Fitting an antibody to ribosomal protein bL9

How does an antibody grip a surface where small hydrophobic side chains lie among charges of both signs? Covering the first means coming close to the second, and a charge gives up its water reluctantly. That is the problem posed by a patch of helices and a loop on large ribosomal subunit protein bL9 from Nitrosococcus oceani.

Here is the target: MEVILLEQVVNLGKLGDKVAVKSGYARNYLIPQGRAVSATKENEAHFESRKAELEKAAGDKVAVAERCKQALADLGSVTIPAKAGTEGKLFGSVGAADIAEALTKAGVEIGKKEVRLPEGALRQVGEYELVIHLHPTVEAPIKVVVTGEEE

And here is the starting antibody Fv: VH: QVQLVQSGAEVKKPGASVKVSCKASGYTFDYFIIHWVRQAPGQGLEWMGRIIPFNGNTKYAPRLQDRVTMTRDTSTSTVYMELSSLRSEDTAVYYCARAVLGLSLGRYGLDYWGQGTTVTVSS VL: DVVMTQSPLSLPVTLGQPASISCKSSQSLVDDDGDSLLNWFQQRPGQSPRRLIYKASTRDSGVPDRFSGSGSGTDFTLKISRVEAEDVGVYYCMQSLQEPWTFGQGTRLEIK

The two are predicted to dock like this:
């Protein structure tokens, strides 16, 4: 099934690319999320009439992501106090939502889906070097420091 | 301390323009967005638009986009809102307000507000 | 445009009693993360608005814990557990999911 991309999609293409994909991927993910349209004659004409608007919106997203990357670099690290027991094991955990909230409170708005935790939630006090995925073309490192606090 | 200090009250005739300033201090200007919201006498709040200071990009409310212009001066940490072709219904208090810059521009609402600027349009 | 409807528009309350303000949106305010992008502001007489709540239920720094927000999707509530004299003012909800951002009409809270 051929689709026209309405934004950049990692490992697939960029705005305006006509790409062939499995029909299930198009019908159940790309099209319902507004990331692509089917490559019909009518949709090609509609895309061309909106192209400049879509390119501007795509450029704005990248520009914001690059500014967020710079803000994360200027921040350097964020400290998250958490309740810990013996030997620094947390009573609970520090997940993507907790990290996103801490970064946002520190002045850089990050959603939980931008926080990648490939080994799952943090369960120990310590320092962690994480990667924030801001855009398909923009990633930023950040240091997260989990400290123990008594309750 | 975070402050947004706006320019003083203005009285204008219909058809004129007004330019309101909003000077930011106490934070990194480039890492936040400035929005403008107005409030007619005895009325609710109306969002007018916003500007991203680090690159100057703007978005305006469709009702106002033909008449509103937002600019910034990064050297003075100041944002400007200009409304042209003034009408009596533009009589309002005009507020600037700050939002955190992020990928979801709406996750935080407006965390700090200026003191407001009264604009009166009368013949 | 997303229409925001508040009720009641006028809310006289006895000092020390609870108050509740409803806000309804014409469409879902849920974003990609599953958060409802609904904000509450307080405007005391003669003052600029002040943020109380963001993301429907997250209380802003420095806001007393007698203020709480609840709800998701299209139906939201601001509650004040015990109204104090300083709570007099107008309360606004605002959606920040899509531009133009839109406010409710406001709820005027007064002490009986």
């Amino acid at each position: 099934m051929e689709v026209i991309l309405l934004e950049q999609v990692v490992n697939l293409g960029k705005l305006g690319d006509k790409v062939a994909v499995k029909s299930g991927y198009a019908r159940n993910y790309l099209i319902p999320q507004g990331r692509a349209v089917s490559a019909t004659k009518e949709n090609e004409a509609h895309f061309e009439s909106r192209k400049a608007e879509l390119e501007k919106a795509a450029g704005d997203k990248v520009a914001v992501a690059e500014r967020c990357k710079q803000a994360l670099a200027d921040l350097g690290s964020v400290t998250i106090p958490a309740k810990a027991g013996t030997e620094g094991k947390l009573f609970g955990s520090v997940g993507a939502a907790d990290i996103a909230e801490a970064l946002t409170k520190a002045g850089v708005e990050i959603g939980k889906k931008e926080v990648r935790l490939p080994e799952g939630a943090l369960r120990q006090v310590g320092e962690y070097e994480l990667v924030i995925h801001l855009h398909p073309t923009v990633e930023a490192p950040i240091k997260v420091v989990v400290t123990g606090e008594e309750e | 301390q975070v402050q947004l200090v706006q320019s003083g009250a203005e009285v204008k005739k219909p058809g004129a323009s007004v330019k309101v300033s909003c000077k930011a201090s106490g934070y990194t200007f480039d890492y936040f967005i400035i929005h403008w919201v107005r409030q007619a006498p005895g009325q609710g709040l109306e969002w007018m638009g916003r500007i991203i200071p680090f690159n100057g990009n703007t978005k305006y409310a469709p009702r106002l986009q033909d008449r509103v212009t937002m600019t910034r001066d990064t050297s003075t940490s100041t944002v400007y809102m200009e409304l042209s072709s003034l009408r009596s219904e533009d009589t309002a208090v005009y507020y600037c307000a700050r939002a955190v810059l992020g990928l979801s521009l709406g996750r935080y609402g407006l965390d700090y507000w200026g003191q407001g600027t009264t604009v009166t349009v009368s013949s | 445009d997303v229409v925001m409807t508040q009720s009641p528009l006028s809310l006289p309350v006895t000092l020390g009693q609870p108050a509740s303000i409803s806000c309804k949106s014409s469409q879902s305010l849920v974003d990609d993360d599953g958060d409802s992008l609904l904000n509450w502001f307080q405007q005391r007489p003669g003052q600029s608005p002040r943020r109380l709540i963001y993301k429907a239920s997250t209380r802003d720094s420095g806001v007393p814990d007698r203020f709480s927000g609840s709800g998701s999707g299209t139906d939201f509530t601001l509650k004040i557990s015990r109204v104090e004299a300083e709570d007099v003012g107008v309360y606004y909800c605002m959606q920040s999911l899509q531009e133009p951002w839109t406010f409710g009409q406001g709820t005027r809270l007064e002490i009986k």

I mark antibody residues HC or LC, for heavy or light chain, and number each chain sequentially; unmarked residues are the target's. Every structure and outcome here is computed rather than measured, so real binding may differ. Each trial starts from the best design so far, the parent.

We begin with HC F54D in CDR-H2, where the phenylalanine rests against Ala63, Val64 and Arg67. Should it be adopted, the target is expected to be held far more weakly. The variant cannot be placed reliably, but presumably a small, charged side chain is no substitute for a ring on this helix.

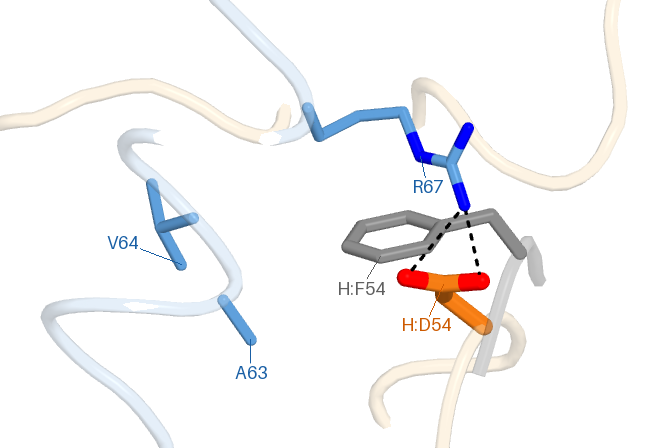
HC F54D beside target Ala63, Val64 and Arg67, with the old side chain gray, the new one orange and target residues blue. In every panel, a dashed line is a polar contact in that particular model; only those that persist from model to model count as bonds in the text.

The second trial pairs HC Y108W with LC D33W. The tyrosine lies against Thr104 and Glu109, while the aspartate hydrogen-bonds with Lys112, close to Glu114. The variant's predicted affinity sinks far below the parent's. No dependable pose emerges, and either bulky ring could be responsible.

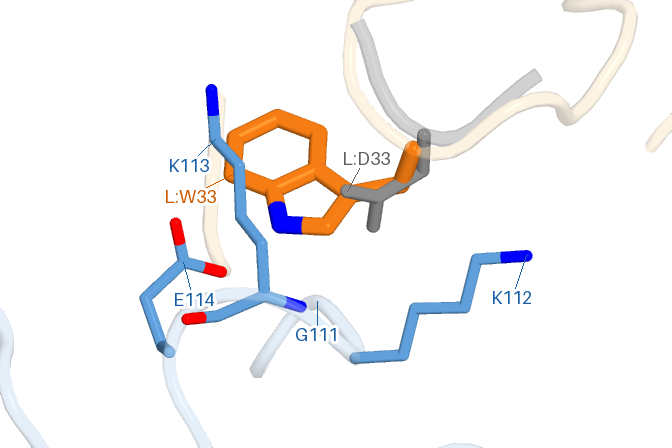
LC D33W, laid onto the parent's pose, near target Gly111, Lys112, Lys113 and Glu114.

Now take HC Y108G, removing that same CDR-H3 ring from Thr104 and Glu109. Computed affinity rises, and this becomes the parent. Glycine only grazes Glu109, but LC Asp33 gains contact with Gly111. Perhaps losing the ring lets the antibody settle closer to the target's loop.

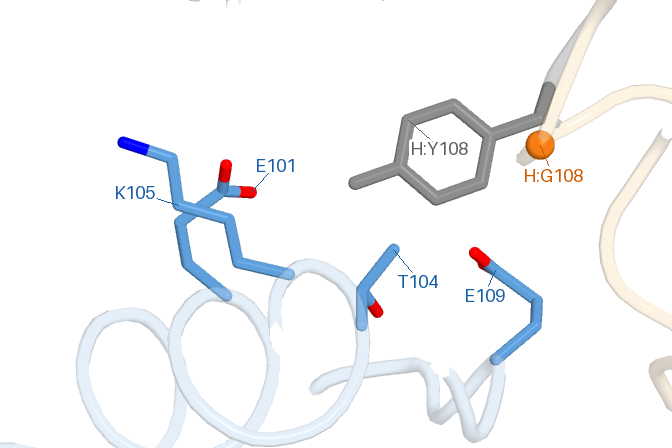
HC Y108G with target Glu101, Thr104, Lys105 and Glu109.

On this parent comes HC F54D again, at the ring that covers Ala63, Val64 and Arg67. With it, the modelled hold is far weaker. Again there is no trustworthy pose; any attraction to Arg67 apparently cannot repay the lost nonpolar contact.

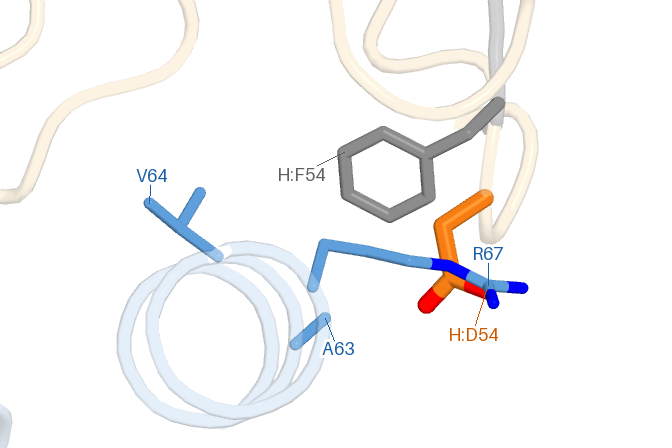
HC F54D facing target Ala63, Val64 and Arg67.

Next are HC D30Y and LC T58K. The CDR-H1 aspartate forms a salt bridge with Arg67, and the CDR-L2 threonine just brushes Glu101. Affinity is predicted to drop below the parent's. The lysine reaches Glu101 without forming a salt bridge, and the tyrosine hardly meets Arg67. The lost ion pair is a plausible cause, though neither mutation is tested alone.

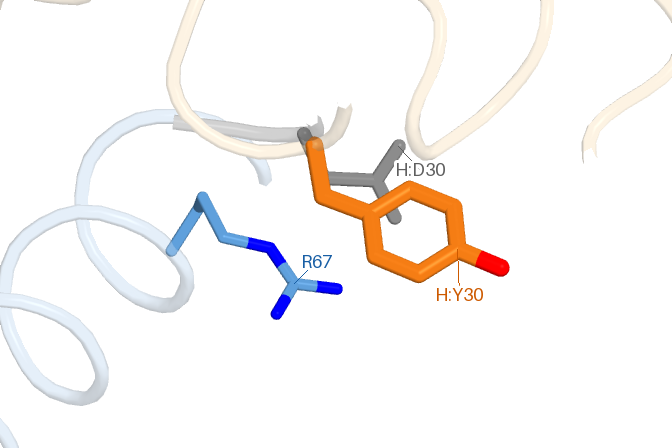
HC D30Y beside target Arg67.

Consider HC L101I with LC D32N. The CDR-H3 leucine sits on Val64 and Arg67, and the CDR-L1 aspartate makes a backbone hydrogen bond to Lys113. For this variant, predicted affinity falls. Both replacements keep those contacts, so the contacts do not explain the loss.

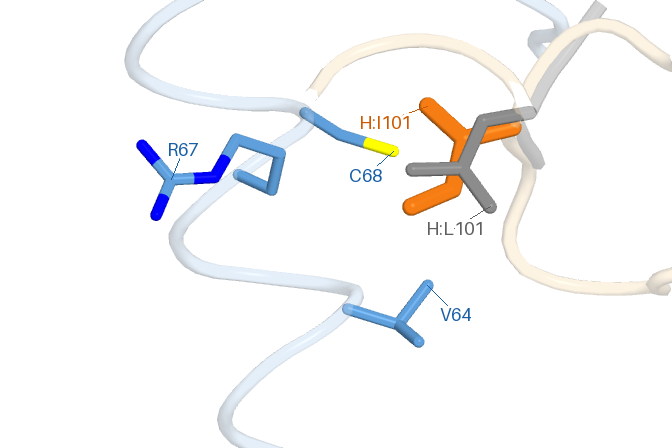
HC L101I with target Val64, Arg67 and Cys68.

The seventh trial combines HC G108K, at the glycine skimming Glu109, with LC K55R, at a lysine salt-bridged to Glu101. Should these be adopted, we expect a weaker hold. Arginine keeps the bridge, and the new lysine touches Thr104 and hydrogen-bonds to its backbone. Added contacts, then, need not help. HC position 108 may prefer to stay small, but the arginine could share the blame.

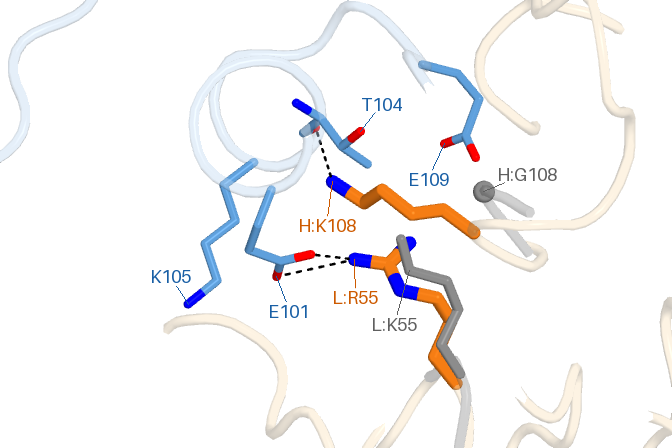
HC G108K and LC K55R near target Glu101, Thr104, Lys105 and Glu109.

Here is LC D33W alone. The aspartate lies against Gly111 and Lys112 and hydrogen-bonds to the latter's backbone, near the like charge of Glu114. Computed affinity sinks far below the parent's, with no reliable pose. The hydrogen bonding probably outweighs the repulsion, or tryptophan may simply not fit. This mutation could by itself account for the second trial.

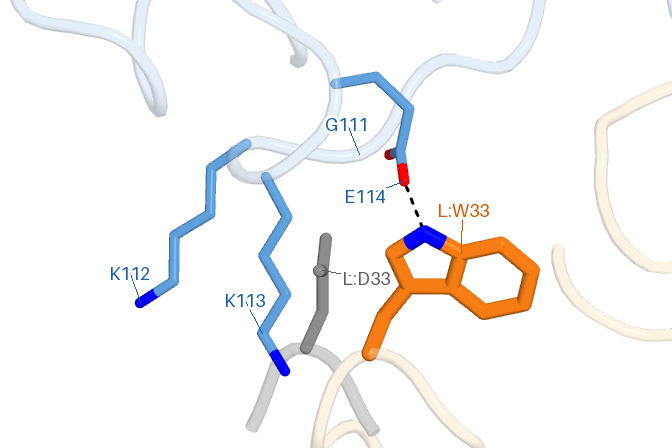
LC D33W beside target Gly111, Lys112, Lys113 and Glu114.

HC R107S replaces a CDR-H3 arginine that bridges to both Glu109 and Glu114. Predicted affinity falls steeply. Serine still touches Glu109 and hydrogen-bonds to it, but both salt bridges vanish, suggesting that this acidic patch wants a positive charge.

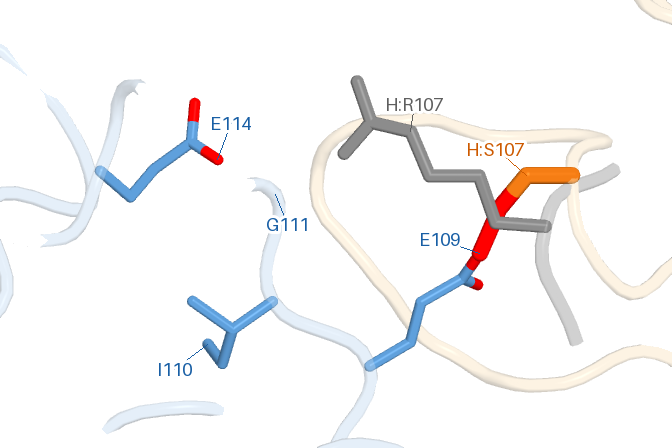
HC R107S with target Glu109, Ile110, Gly111 and Glu114.

Back in CDR-H2, HC N57E changes an asparagine in faint contact with Asp60. With this mutation, the target is predicted to be held more weakly. The glutamate puts one carboxylate beside another, and they likely repel.

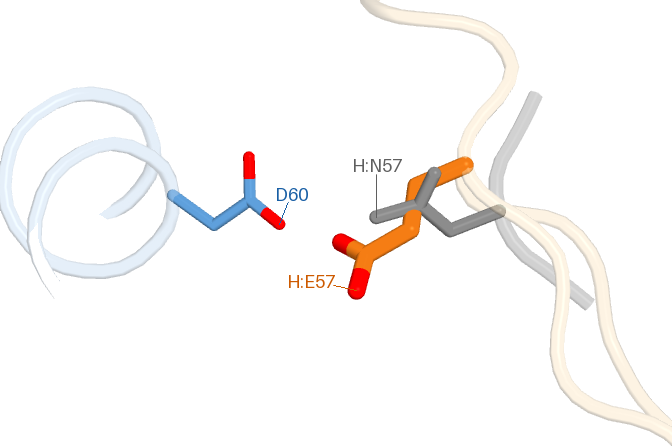
HC N57E beside target Asp60.

Now two neighbours change, HC V100P and HC L101I. The valine contacts Val108 and Glu109, the leucine Val64 and Arg67. Modelled affinity drops below the parent's. Isoleucine keeps its partners, while proline loses Val108, although HC Arg107 and HC Gly108 gain backbone hydrogen bonds to Glu109. Proline may constrain the loop, but the isoleucine has now appeared in two losing pairs.

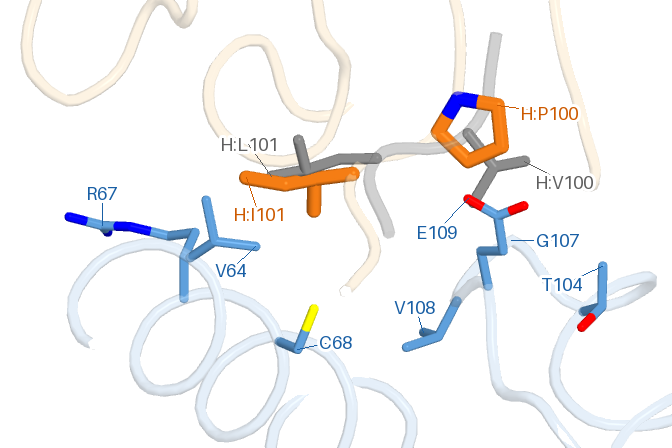
HC V100P and HC L101I among target Val64, Arg67, Val108 and Glu109.

Further along CDR-H3 come HC L103V and HC S104Y. The leucine lies against Ala65, Glu114 and Leu134; the serine scarcely reaches Glu109. Predicted affinity rises, and both mutations pass into the parent. Valine retains Glu114 and Leu134, while tyrosine lies across both glutamates, hydrogen-bonding to Glu114. Glu109 gains hydrogen bonds from the backbones of HC Leu101, HC Tyr104, HC Leu105 and HC Gly106, though HC Arg107 no longer rests on it. The pair seems to reseat the loop around that glutamate.

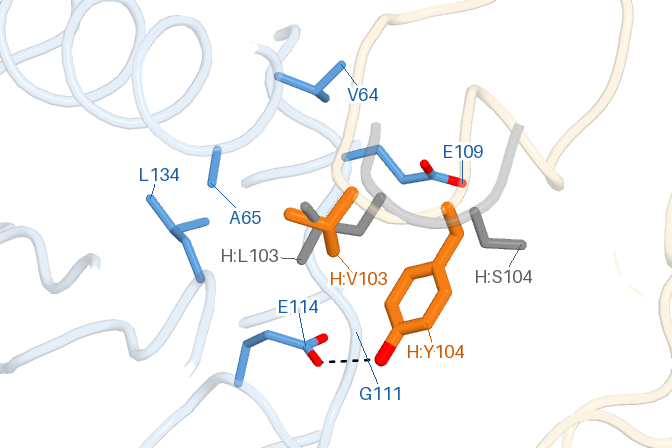
HC L103V and HC S104Y near target Ala65, Glu109, Glu114 and Leu134.

In the same loop we try HC G102L and HC L105E. The glycine lightly touches Val64, Cys68 and Glu109; the leucine covers Val64 and bonds through its backbone to Glu109. Should both be adopted, the expected hold is far weaker. Without a credible pose, I can only suggest crowding at the glycine's place, a charge against Val64, or both.

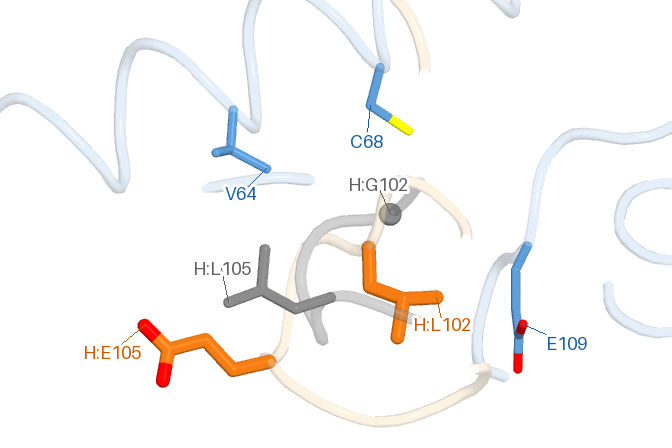
HC G102L and HC L105E with target Val64, Cys68 and Glu109.

HC N57E returns, on a parent whose asparagine now hydrogen-bonds to Asp60. Computed affinity sinks below the parent's. Glutamate presses against Asp60, apparently trading a hydrogen bond for repulsion, and a new backbone bond from HC Gly108 to Glu109 does not compensate.

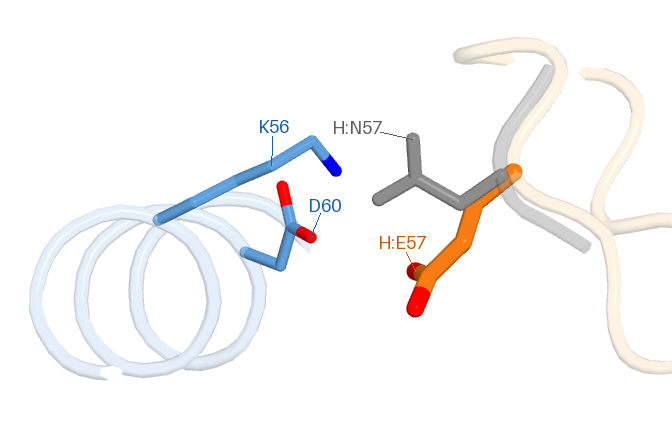
HC N57E near target Lys56 and Asp60.

Take HC Y31K with HC V100P. The CDR-H1 tyrosine lies on Arg67 and Ala71 and hydrogen-bonds to Asp74; the valine meets Gly107 and Val108. Predicted affinity falls sharply. Both replacements make only glancing contact, and although HC Arg107 regains its bridge to Glu114, HC Val103 loses Glu114 and HC Tyr104 loses Glu109. Two supports seem to go at once, and we cannot apportion the damage.

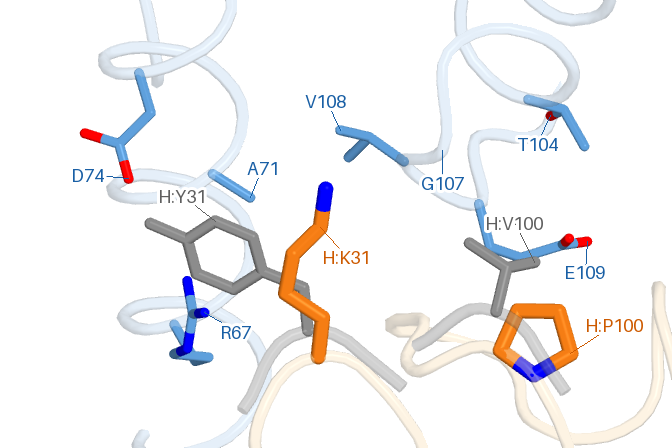
HC Y31K and HC V100P among target Arg67, Ala71, Asp74, Gly107, Val108 and Glu109.

Next, HC P53L accompanies HC V100L. The CDR-H2 proline has no persistent target contact, and the valine touches Gly107 and Val108. With these mutations, the target is predicted to be held more tightly, and both are kept. HC Leu100 reaches Thr104 and Gly107, HC Tyr27 gains a hydrogen bond to the backbone of Gly107, and HC Leu101 adds Cys68, while some contacts with Glu109 are lost. The longer side chain at HC position 100 may fill the space better, though HC Leu53, still off the target, could help indirectly.

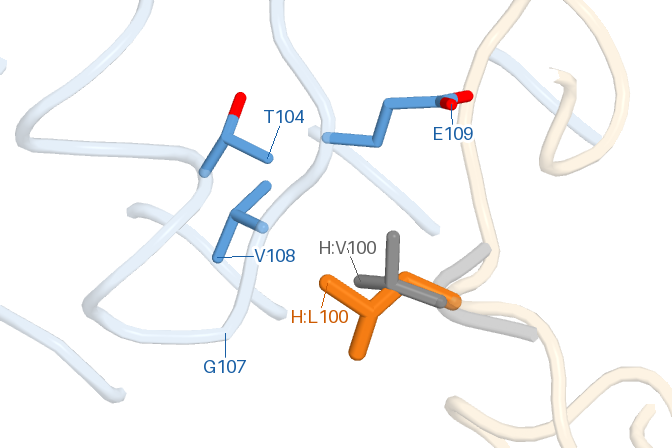
HC V100L with target Thr104, Gly107, Val108 and Glu109.

That is the best design overall, predicted to bind far better than the start. It carries HC P53L, V100L, L103V, S104Y and Y108G, with the light chain unchanged.

Its sequence is: VH: QVQLVQSGAEVKKPGASVKVSCKASGYTFDYFIIHWVRQAPGQGLEWMGRIILFNGNTKYAPRLQDRVTMTRDTSTSTVYMELSSLRSEDTAVYYCARALLGVYLGRGGLDYWGQGTTVTVSS VL: DVVMTQSPLSLPVTLGQPASISCKSSQSLVDDDGDSLLNWFQQRPGQSPRRLIYKASTRDSGVPDRFSGSGSGTDFTLKISRVEAEDVGVYYCMQSLQEPWTFGQGTRLEIK

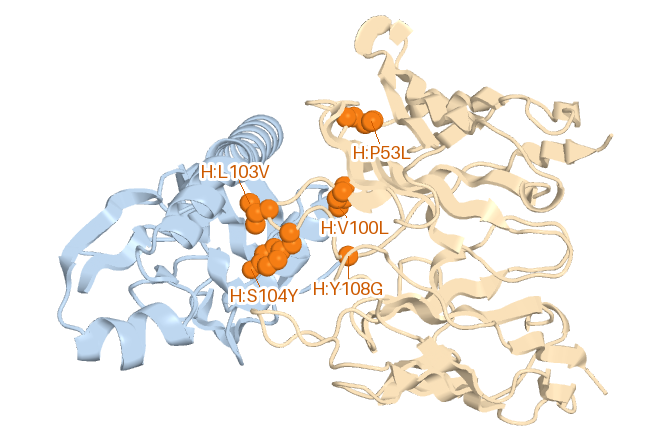
The whole final complex, target pale blue and antibody pale orange, with side chains that differ from the start as orange spheres.

So what does this target want? Along the helix bearing Val64 and Arg67, the predictions favor aromatic and aliphatic cover from HC Tyr31, HC Phe54, HC Leu101 and HC Leu105, edged by acidic HC Asp30 and neutral HC Asn57. Around Glu109 and Glu114, they favor a CDR-H3 that offers backbone hydrogen bonds, with nonpolar HC Leu100 and HC Val103, aromatic HC Tyr104, positive HC Arg107 and tiny HC Gly108. LC Asp33 holds the backbone at Lys112, while LC Tyr54 and LC Lys55 meet Glu101.

The clearest things the predictions disfavor are acids at HC positions 54 and 57, loss of the charge at HC 107, and tryptophan at LC 33. From paired mutations, and so less surely, they also argue against proline at HC 100, isoleucine at HC 101, bulk at HC 102, and a charge at HC 31 or HC 105.